# Interface edits in a minibinder directed at HPr

The binder covered a largely helical surface of the phosphocarrier protein HPr from a Geminicoccaceae bacterium, where a hydrophobic patch was bordered by basic side chains and polar loops. The binder itself was a helical miniprotein of 89 residues.

Target sequence: MSAATRTVRITHKVGLHARPAVALMKRAKSFESALTVRGLPDGAPVDAKSIVKVLGLKLKTGTLLEITAEGDDAQEAVAALADLVVRDFAEEPDAADG

Starting binder sequence: GLKKVKRELKKSIKRVKKKGYKDLAFIAKMILEELEPDISLVEEVEKIDFDEIAAEFDPGDPAVRRIIRLLKLLTKYYKKLYKKLKANQ

Computed backbone of the complex, before any changes:
Amino acid sequence: MSAATRTVRITHKVGLHARPAVALMKRAKSFESALTVRGLPDGAPVDAKSIVKVLGLKLKTGTLLEITAEGDDAQEAVAALADLVVRDFAEEPDAADG
Amino acid sequence: GLKKVKRELKKSIKRVKKKGYKDLAFIAKMILEELEPDISLVEEVEKIDFDEIAAEFDPGDPAVRRIIRLLKLLTKYYKKLYKKLKANQ
Repeated sequence: MSAATRTVRITHKVGLHARPAVALMKRAKSFESALTVRGLPDGAPVDAKSIVKVLGLKLKTGTLLEITAEGDDAQEAVAALADLVVRDFAEEPDAADG
Repeated sequence: GLKKVKRELKKSIKRVKKKGYKDLAFIAKMILEELEPDISLVEEVEKIDFDEIAAEFDPGDPAVRRIIRLLKLLTKYYKKLYKKLKANQ
């Protein structure tokens, strides 16, 4: 059982809001690992695979996001989510089926 | 009531998806689907700023305004239901 954690800064202009939250959650669902995210220093971890919980974080620009994964693909999962955050949640246009 | 709001919300989800608002449709669909098996999640749904979500799409579009209003109503009705269930248990 692998575990991984990574901390990245949210630099997106609107913070972790509707479109970034969808991108994060969809990416998280593509991994088998359990994934949680929280805002540092004192945010509670939430299931990154729940759009409700991710949207409820309301993390502002400049907040450090802690990403934690547990599972066989934990290292890949943390790296992918961290990369998404580093790239400011740059999304491709909507496509059929996500 | 709640069942009417759910029905109208499902119709609104289809409409905004057809109009190209796929992320908004996805958000609304997932909120509806996550709440149904676990109404305690309404406490987390209350943290969502739906007006800020509308601003990320086209808030001048009536379809966007309607789905946001329905999400707020959904939250209101689930909050009432959850409070009643906790008070009885």

Initially, nonpolar binder side chains covered target Ala18, Val22, Met25, Ile51, Val52 and Leu55, while binder Glu34 and Glu56 formed hydrogen bonds around target Ser50 and His17, respectively. All structures and outcomes described here were computed, and none was measured. Each step was made from, and compared with, the best design up to that point, termed the baseline. Edits were carried forward only where stated.

## Step 1. L41F

Relative to the baseline, L41F was predicted to bind worse. Binder Leu41, in helix 3, had rested against target Val52 and Lys53, as did the phenylalanine. However, binder Glu34 lost its hydrogen bond to the Val52 backbone, suggesting that the ring disturbed a neighbouring polar contact.

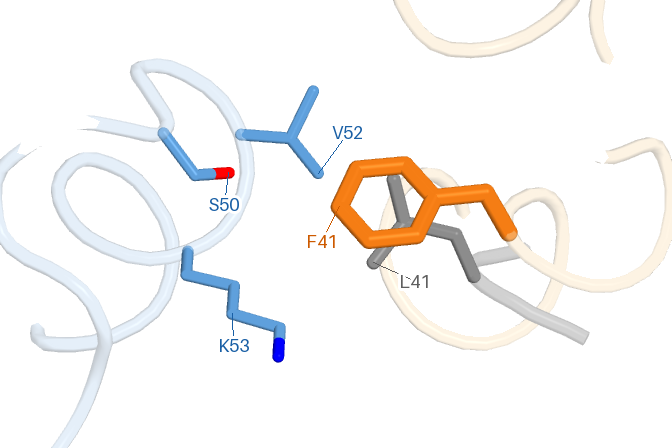
L41F beside target Ser50, Val52 and Lys53, with the old side chain in gray, the new one in orange and target residues in blue. Throughout, dashed lines are the polar contacts of just the one model drawn; the discussion ignores those that don't recur across predictions.

## Step 2. I48Y

The I48Y edit reduced predicted affinity for the target. Tyrosine at this binder loop position still covered target Val52 and Leu55 and added a hydrogen bond to the Val52 backbone, while binder Ile31 lost contact with Val52. The new bond may not have repaid the cost of burying a hydroxyl group.

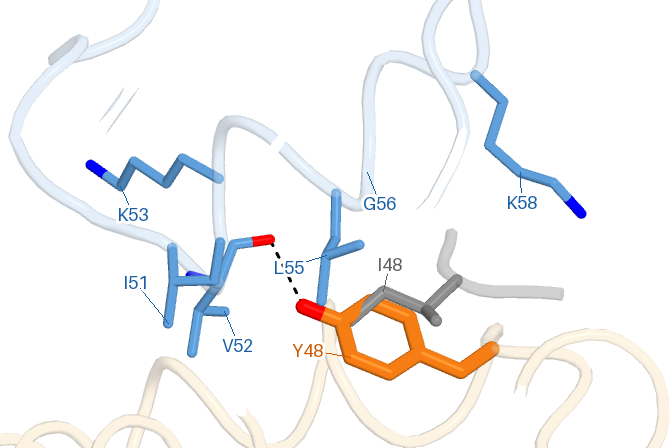
I48Y with target Val52, Leu55 and neighbouring residues.

## Step 3. D23E and F57L

In the D23E/F57L variant, modelled recognition of the target was much poorer than in the baseline. Binder Glu23, in helix 2, kept the contact with target Val22 and gained a salt bridge to target Arg19. Binder loop residue 57 no longer lay against that arginine, and binder Glu56 lost its bond to the Arg19 backbone. These losses plausibly outweighed the salt bridge, although neither edit was tested alone.

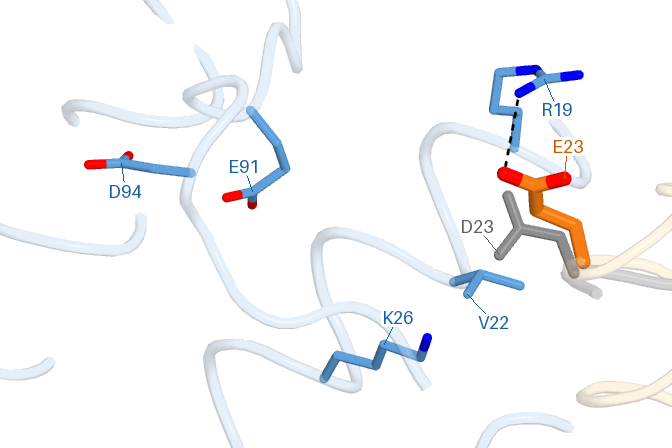
D23E with target Arg19, Val22 and Lys26.

## Step 4. I48F, L70N and L85I

Computed binding after I48F, L70N and L85I was essentially unchanged, and the baseline was retained. Binder Phe48 covered target Val52 and Leu55 as isoleucine had, although binder Ile31 lost contact with Val52. Binder positions 70 and 85, in helix 5, had no persistent target contact before or after.

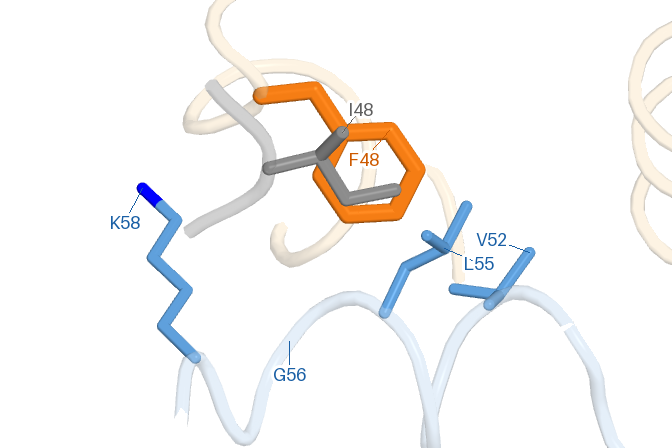
I48F with target Val52, Leu55, Gly56 and Lys58.

## Step 5. M30W

According to the structural model, M30W greatly decreased predicted binding. Binder Met30, in helix 2, had lain against target Met25 and Ile51; tryptophan preserved these contacts and also reached target Lys29. The contacts did not explain the decline, though the rigid indole may have been too bulky for the site.

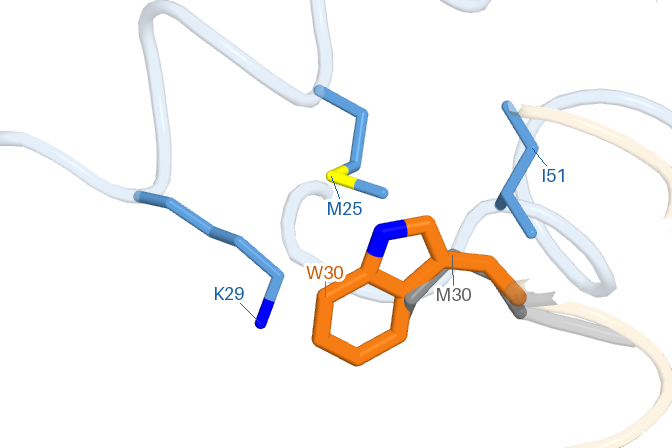
M30W with target Met25, Lys29 and Ile51.

## Step 6. I27R, E34A and F57S

Together, I27R, E34A and F57S severely compromised predicted affinity, and the binder could no longer be placed reliably on the target. The edits put a charge where binder Ile27 had met target Ala18 and Val22, deleted the carboxylate bonded to target Ser50 and the adjoining backbone, and removed the ring beside target Arg19. Any of these could have contributed.

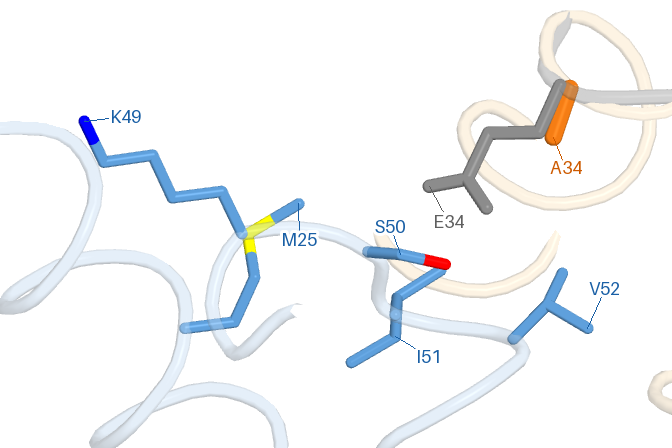
E34A, superimposed on the earlier design's pose, with target Ser50, Ile51 and Val52.

## Step 7. M30I

Compared with the baseline, M30I was expected to bind less well. Isoleucine in binder helix 2 kept the contact with target Ile51 but lost that with target Met25. The shorter, branched side chain presumably gave up methionine's reach without offering a polar interaction in return.

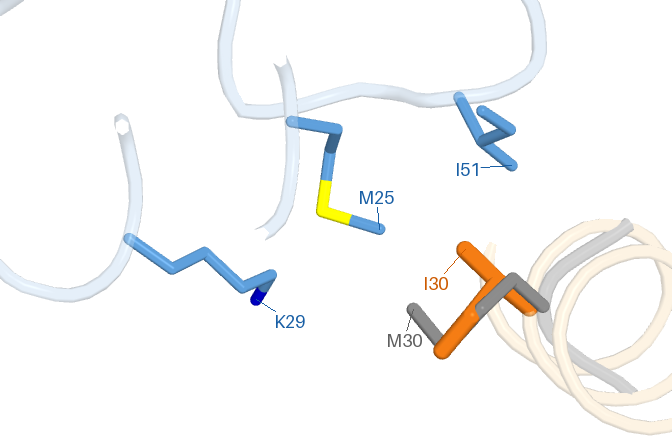
M30I with target Met25, Lys29 and Ile51.

## Step 8. I27F and I48V

The I27F and I48V edits sharply reduced predicted affinity, leaving no dependable model of the complex. Binder Ile27 had contacted target Ala18 and Val22, and binder Ile48 had covered target Val52 and Leu55. Crowding at the first site and reduced coverage at the second were both plausible, but could not be separated.

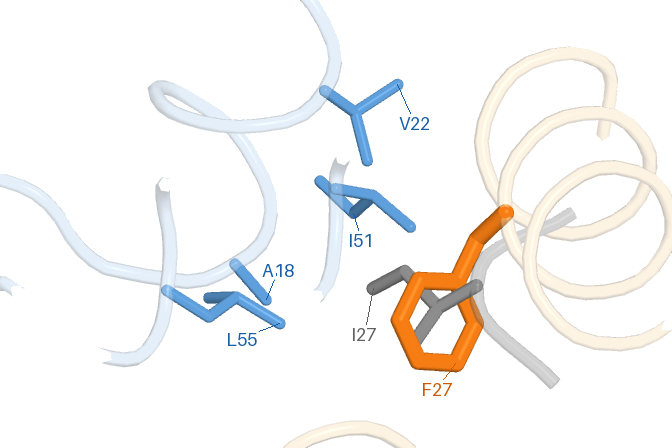
I27F with target Ala18, Val22, Ile51 and Leu55.

## Step 9. F26I and M30N

In the F26I/M30N variant, predicted recognition of the target improved, and this design became the baseline. Both helix 2 positions gave up contact with target Met25. Binder Ile26 still met target Val22 and Lys26, while binder Asn30 stayed against target Ile51 and formed a hydrogen bond to target Lys29. Binder Glu44 also gained contact with target Lys53. A small amide may suit this boundary between nonpolar and charged surface, but the gain belonged to the pair of edits.

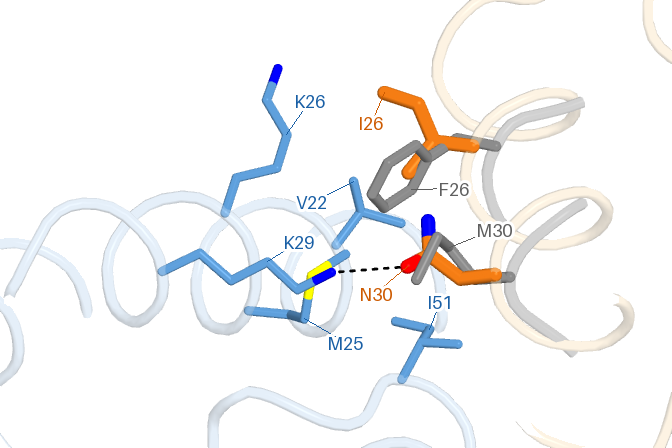
F26I and M30N with target Val22, Met25, Lys26, Lys29 and Ile51.

## Step 10. E34S and E56S

Modelled binding after E34S and E56S was greatly reduced. Binder Glu34, in helix 2, had hydrogen-bonded to target Ser50 and the Ile51 and Val52 backbone; binder Glu56, in helix 4, had done likewise with target His17 and the Ala18 and Arg19 backbone. The serines only grazed the target, and binder Asn30 and Leu41 also lost interactions. Serine probably lacked the length and charge these sites favored.

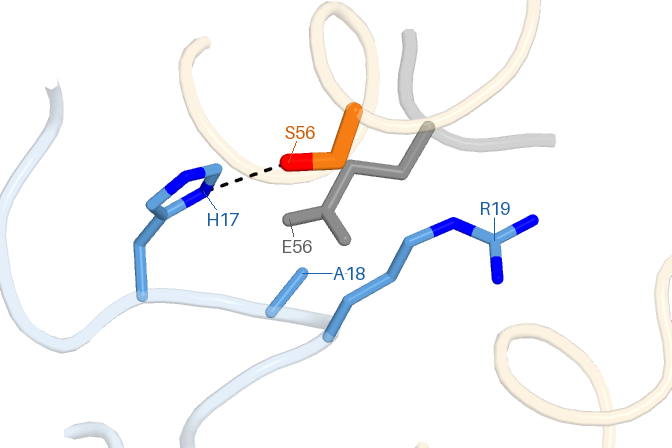
E56S with target His17, Ala18 and Arg19.

## Step 11. I39P, E44I and I48F

In the structural model, I39P, E44I and I48F increased predicted binding, and all three entered the baseline. In binder helix 3, Pro39 made no lasting target contact, while position 44 switched from target Lys53 to Val52. Binder Phe48 continued to cover target Val52 and Leu55. A more hydrophobic enclosure of Val52 was a possible explanation, although no edit was isolated and I48F had been part of a neutral combination in step 4.

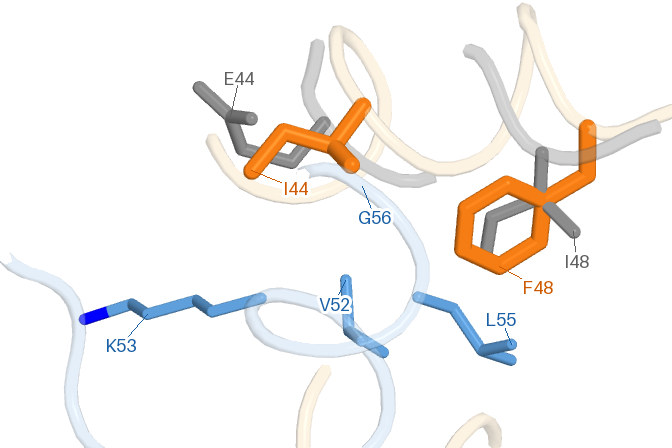
I48F and E44I with target Val52, Lys53, Leu55 and Gly56.

## Step 12. I26L

The I26L edit left predicted affinity about the same and was not adopted. Leucine in binder helix 2 maintained contact with target Lys26 but not with target Val22, suggesting some tolerance for side-chain shape at this position.

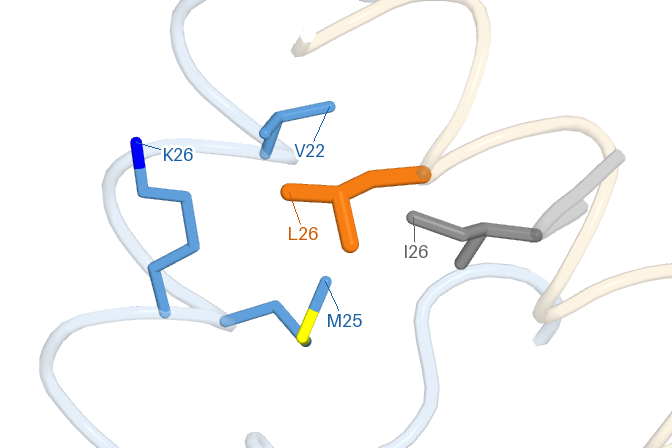
I26L with target Val22, Met25 and Lys26.

## Step 13. I44L, K47Q and F48I

Relative to the baseline, I44L/K47Q/F48I was predicted to bind far worse. Binder Leu44 still touched target Val52, and binder Gln47 kept the main-chain hydrogen bond to target Lys58. Binder Ile48 retained target Leu55 but lost Val52. This hinted that the phenyl ring mattered in the current background, though the other edits may have contributed.

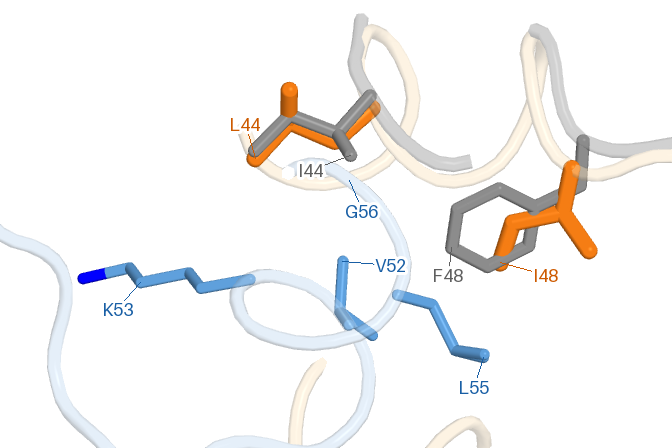
I44L and F48I with target Val52, Lys53, Leu55 and Gly56.

## Step 14. V45W

The V45W edit markedly lowered computed affinity. Binder Val45, in helix 3, had sat against target Val52, whereas tryptophan made only marginal contact, and binder Phe48 newly touched target Gly56. The indole was probably too large for the space that valine had filled.

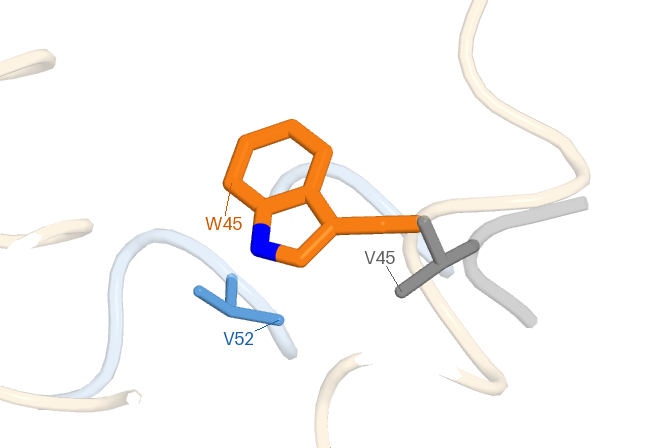
V45W with target Val52.

## Step 15. L41V and I53L

In the L41V/I53L variant, predicted recognition was poorer than in the baseline. Binder position 41 lost target Lys53 and merely brushed Val52, while binder position 53, in helix 4, kept little of its contact with target Ala18. Hydrogen bonds from binder Asn30 to target Lys29 and from binder Glu34 to the target Ile51 backbone also disappeared. Even conservative edits thus appeared able to unsettle the wider interface.

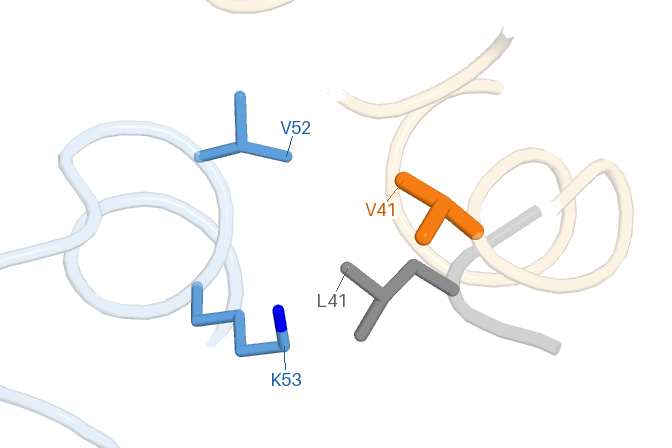
L41V with target Val52 and Lys53.

## Step 16. I44P and E56D

Predicted binding after I44P and E56D was reduced. Binder Pro44 still contacted target Val52. Binder Asp56 kept the hydrogen bond to target His17 and its own main-chain bond to target Arg19, but no longer bonded to the backbone of Ala18 and Arg19. Aspartate may have been too short, and proline may also have strained helix 3.

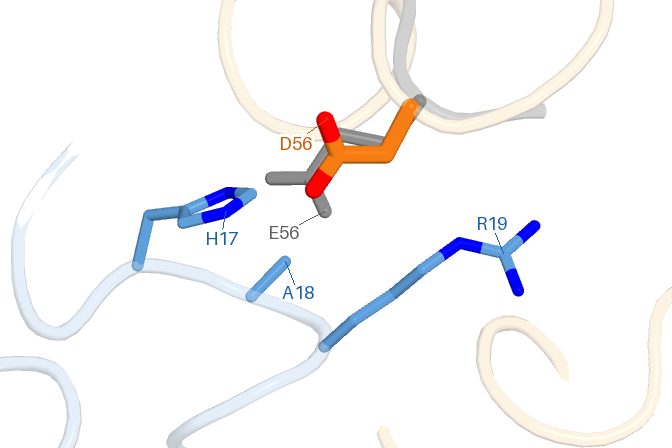
E56D with target His17, Ala18 and Arg19.

## Step 17. E34K, E52Y and F57H

According to the model, E34K, E52Y and F57H strongly decreased expected binding. Binder Lys34 kept none of the glutamate's contacts with target Ser50, Ile51 and Val52, and binder His57 did not preserve the contact with target Arg19. Binder Tyr52, in helix 4, stayed against target His17 and added Val14. Charge reversal was a likely contributor, since a lysine side chain cannot accept hydrogen bonds from backbone amides.

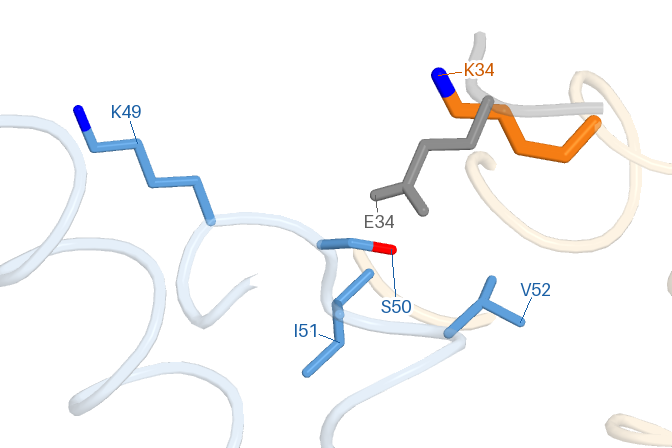
E34K with target Lys49, Ser50, Ile51 and Val52.

## Step 18. I27L

The I27L edit boosted predicted affinity and was incorporated into the baseline. In binder helix 2, leucine retained target Val22 and exchanged target Ala18 for Ile51. Binder Asp23 gained a salt bridge to target Lys26, and binder Glu56 came to rest against target Arg19. Moving the branch point outward apparently let the side chain bridge the two target helices more comfortably.

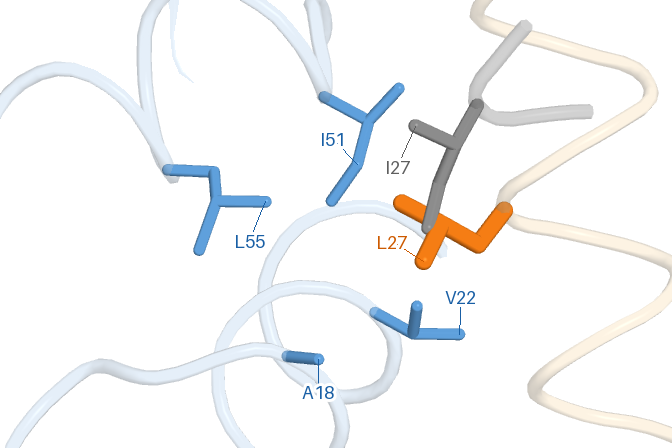
I27L with target Ala18, Val22, Ile51 and Leu55.

## Step 19. I44M and E56R

Against the baseline, I44M/E56R was predicted to bind worse. Binder Met44 touched target Lys53 as well as Val52. Binder Arg56 reached target Val14 but lost the glutamate's hydrogen bonds to target His17 and the Ala18 and Arg19 backbone. Binder Asp23 also lost its salt bridges to target Arg19 and Lys26. The polar losses probably outweighed the added packing.

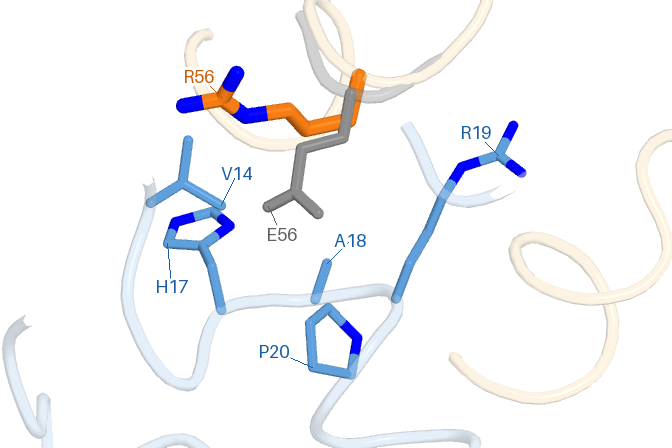
E56R with target Val14, His17, Ala18 and Arg19.

## Final design and target preferences

The best design arose in step 18 and carried F26I, I27L, M30N, I39P, E44I and I48F. It was predicted to bind far better than the starting design, and its interface was modelled with confidence.

Final binder sequence: GLKKVKRELKKSIKRVKKKGYKDLAILAKNILEELEPDPSLVEIVEKFDFDEIAAEFDPGDPAVRRIIRLLKLLTKYYKKLYKKLKANQ

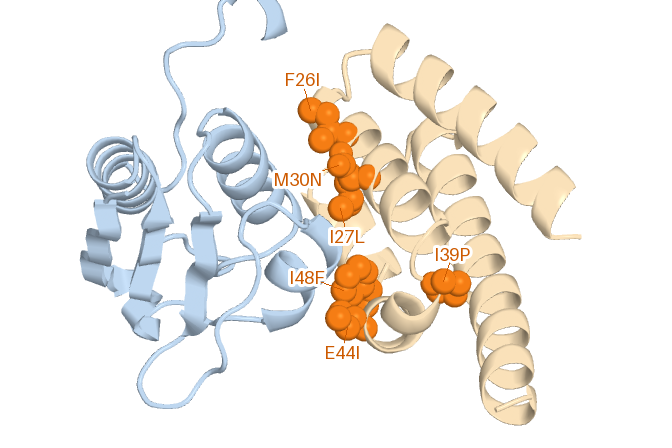
The final complex, with the target in pale blue, the binder in pale orange and side chains that differ from the start as orange spheres.

The predictions favored a closely fitted hydrophobic centre held by glutamates at binder positions 34 and 56. Glu34 engaged target Ser50 and Glu56 engaged target His17, and each also bonded to the backbone at the start of the adjoining helix, where exposed amides generally suit a carboxylate. Every variant replacing either glutamate fared worse, although all contained other edits.

Around target Val52 and Leu55, the favored binder arrangement comprised aliphatic Leu41 and Ile44, compact Val45 and aromatic Phe48. In binder helix 2, leucine was preferred to isoleucine at position 27, where it spanned target Val22 and Ile51, whereas position 26 accepted either. At the margins, the best design placed binder Ile53 on target Ala18, binder Phe57 on target Arg19, the amide of binder Asn30 beside target Lys29, and acidic binder Asp23 against target Arg19 and Lys26.

The predictions disfavored large aromatic residues at binder positions 30, 41 and 45, isoleucine at 30 and tyrosine at 48, as well as every combination that removed Phe57. Additional contacts alone were a poor guide: the computed outcomes favored nonpolar side chains sized to their sites, with the hydrogen bonds of both glutamates left intact.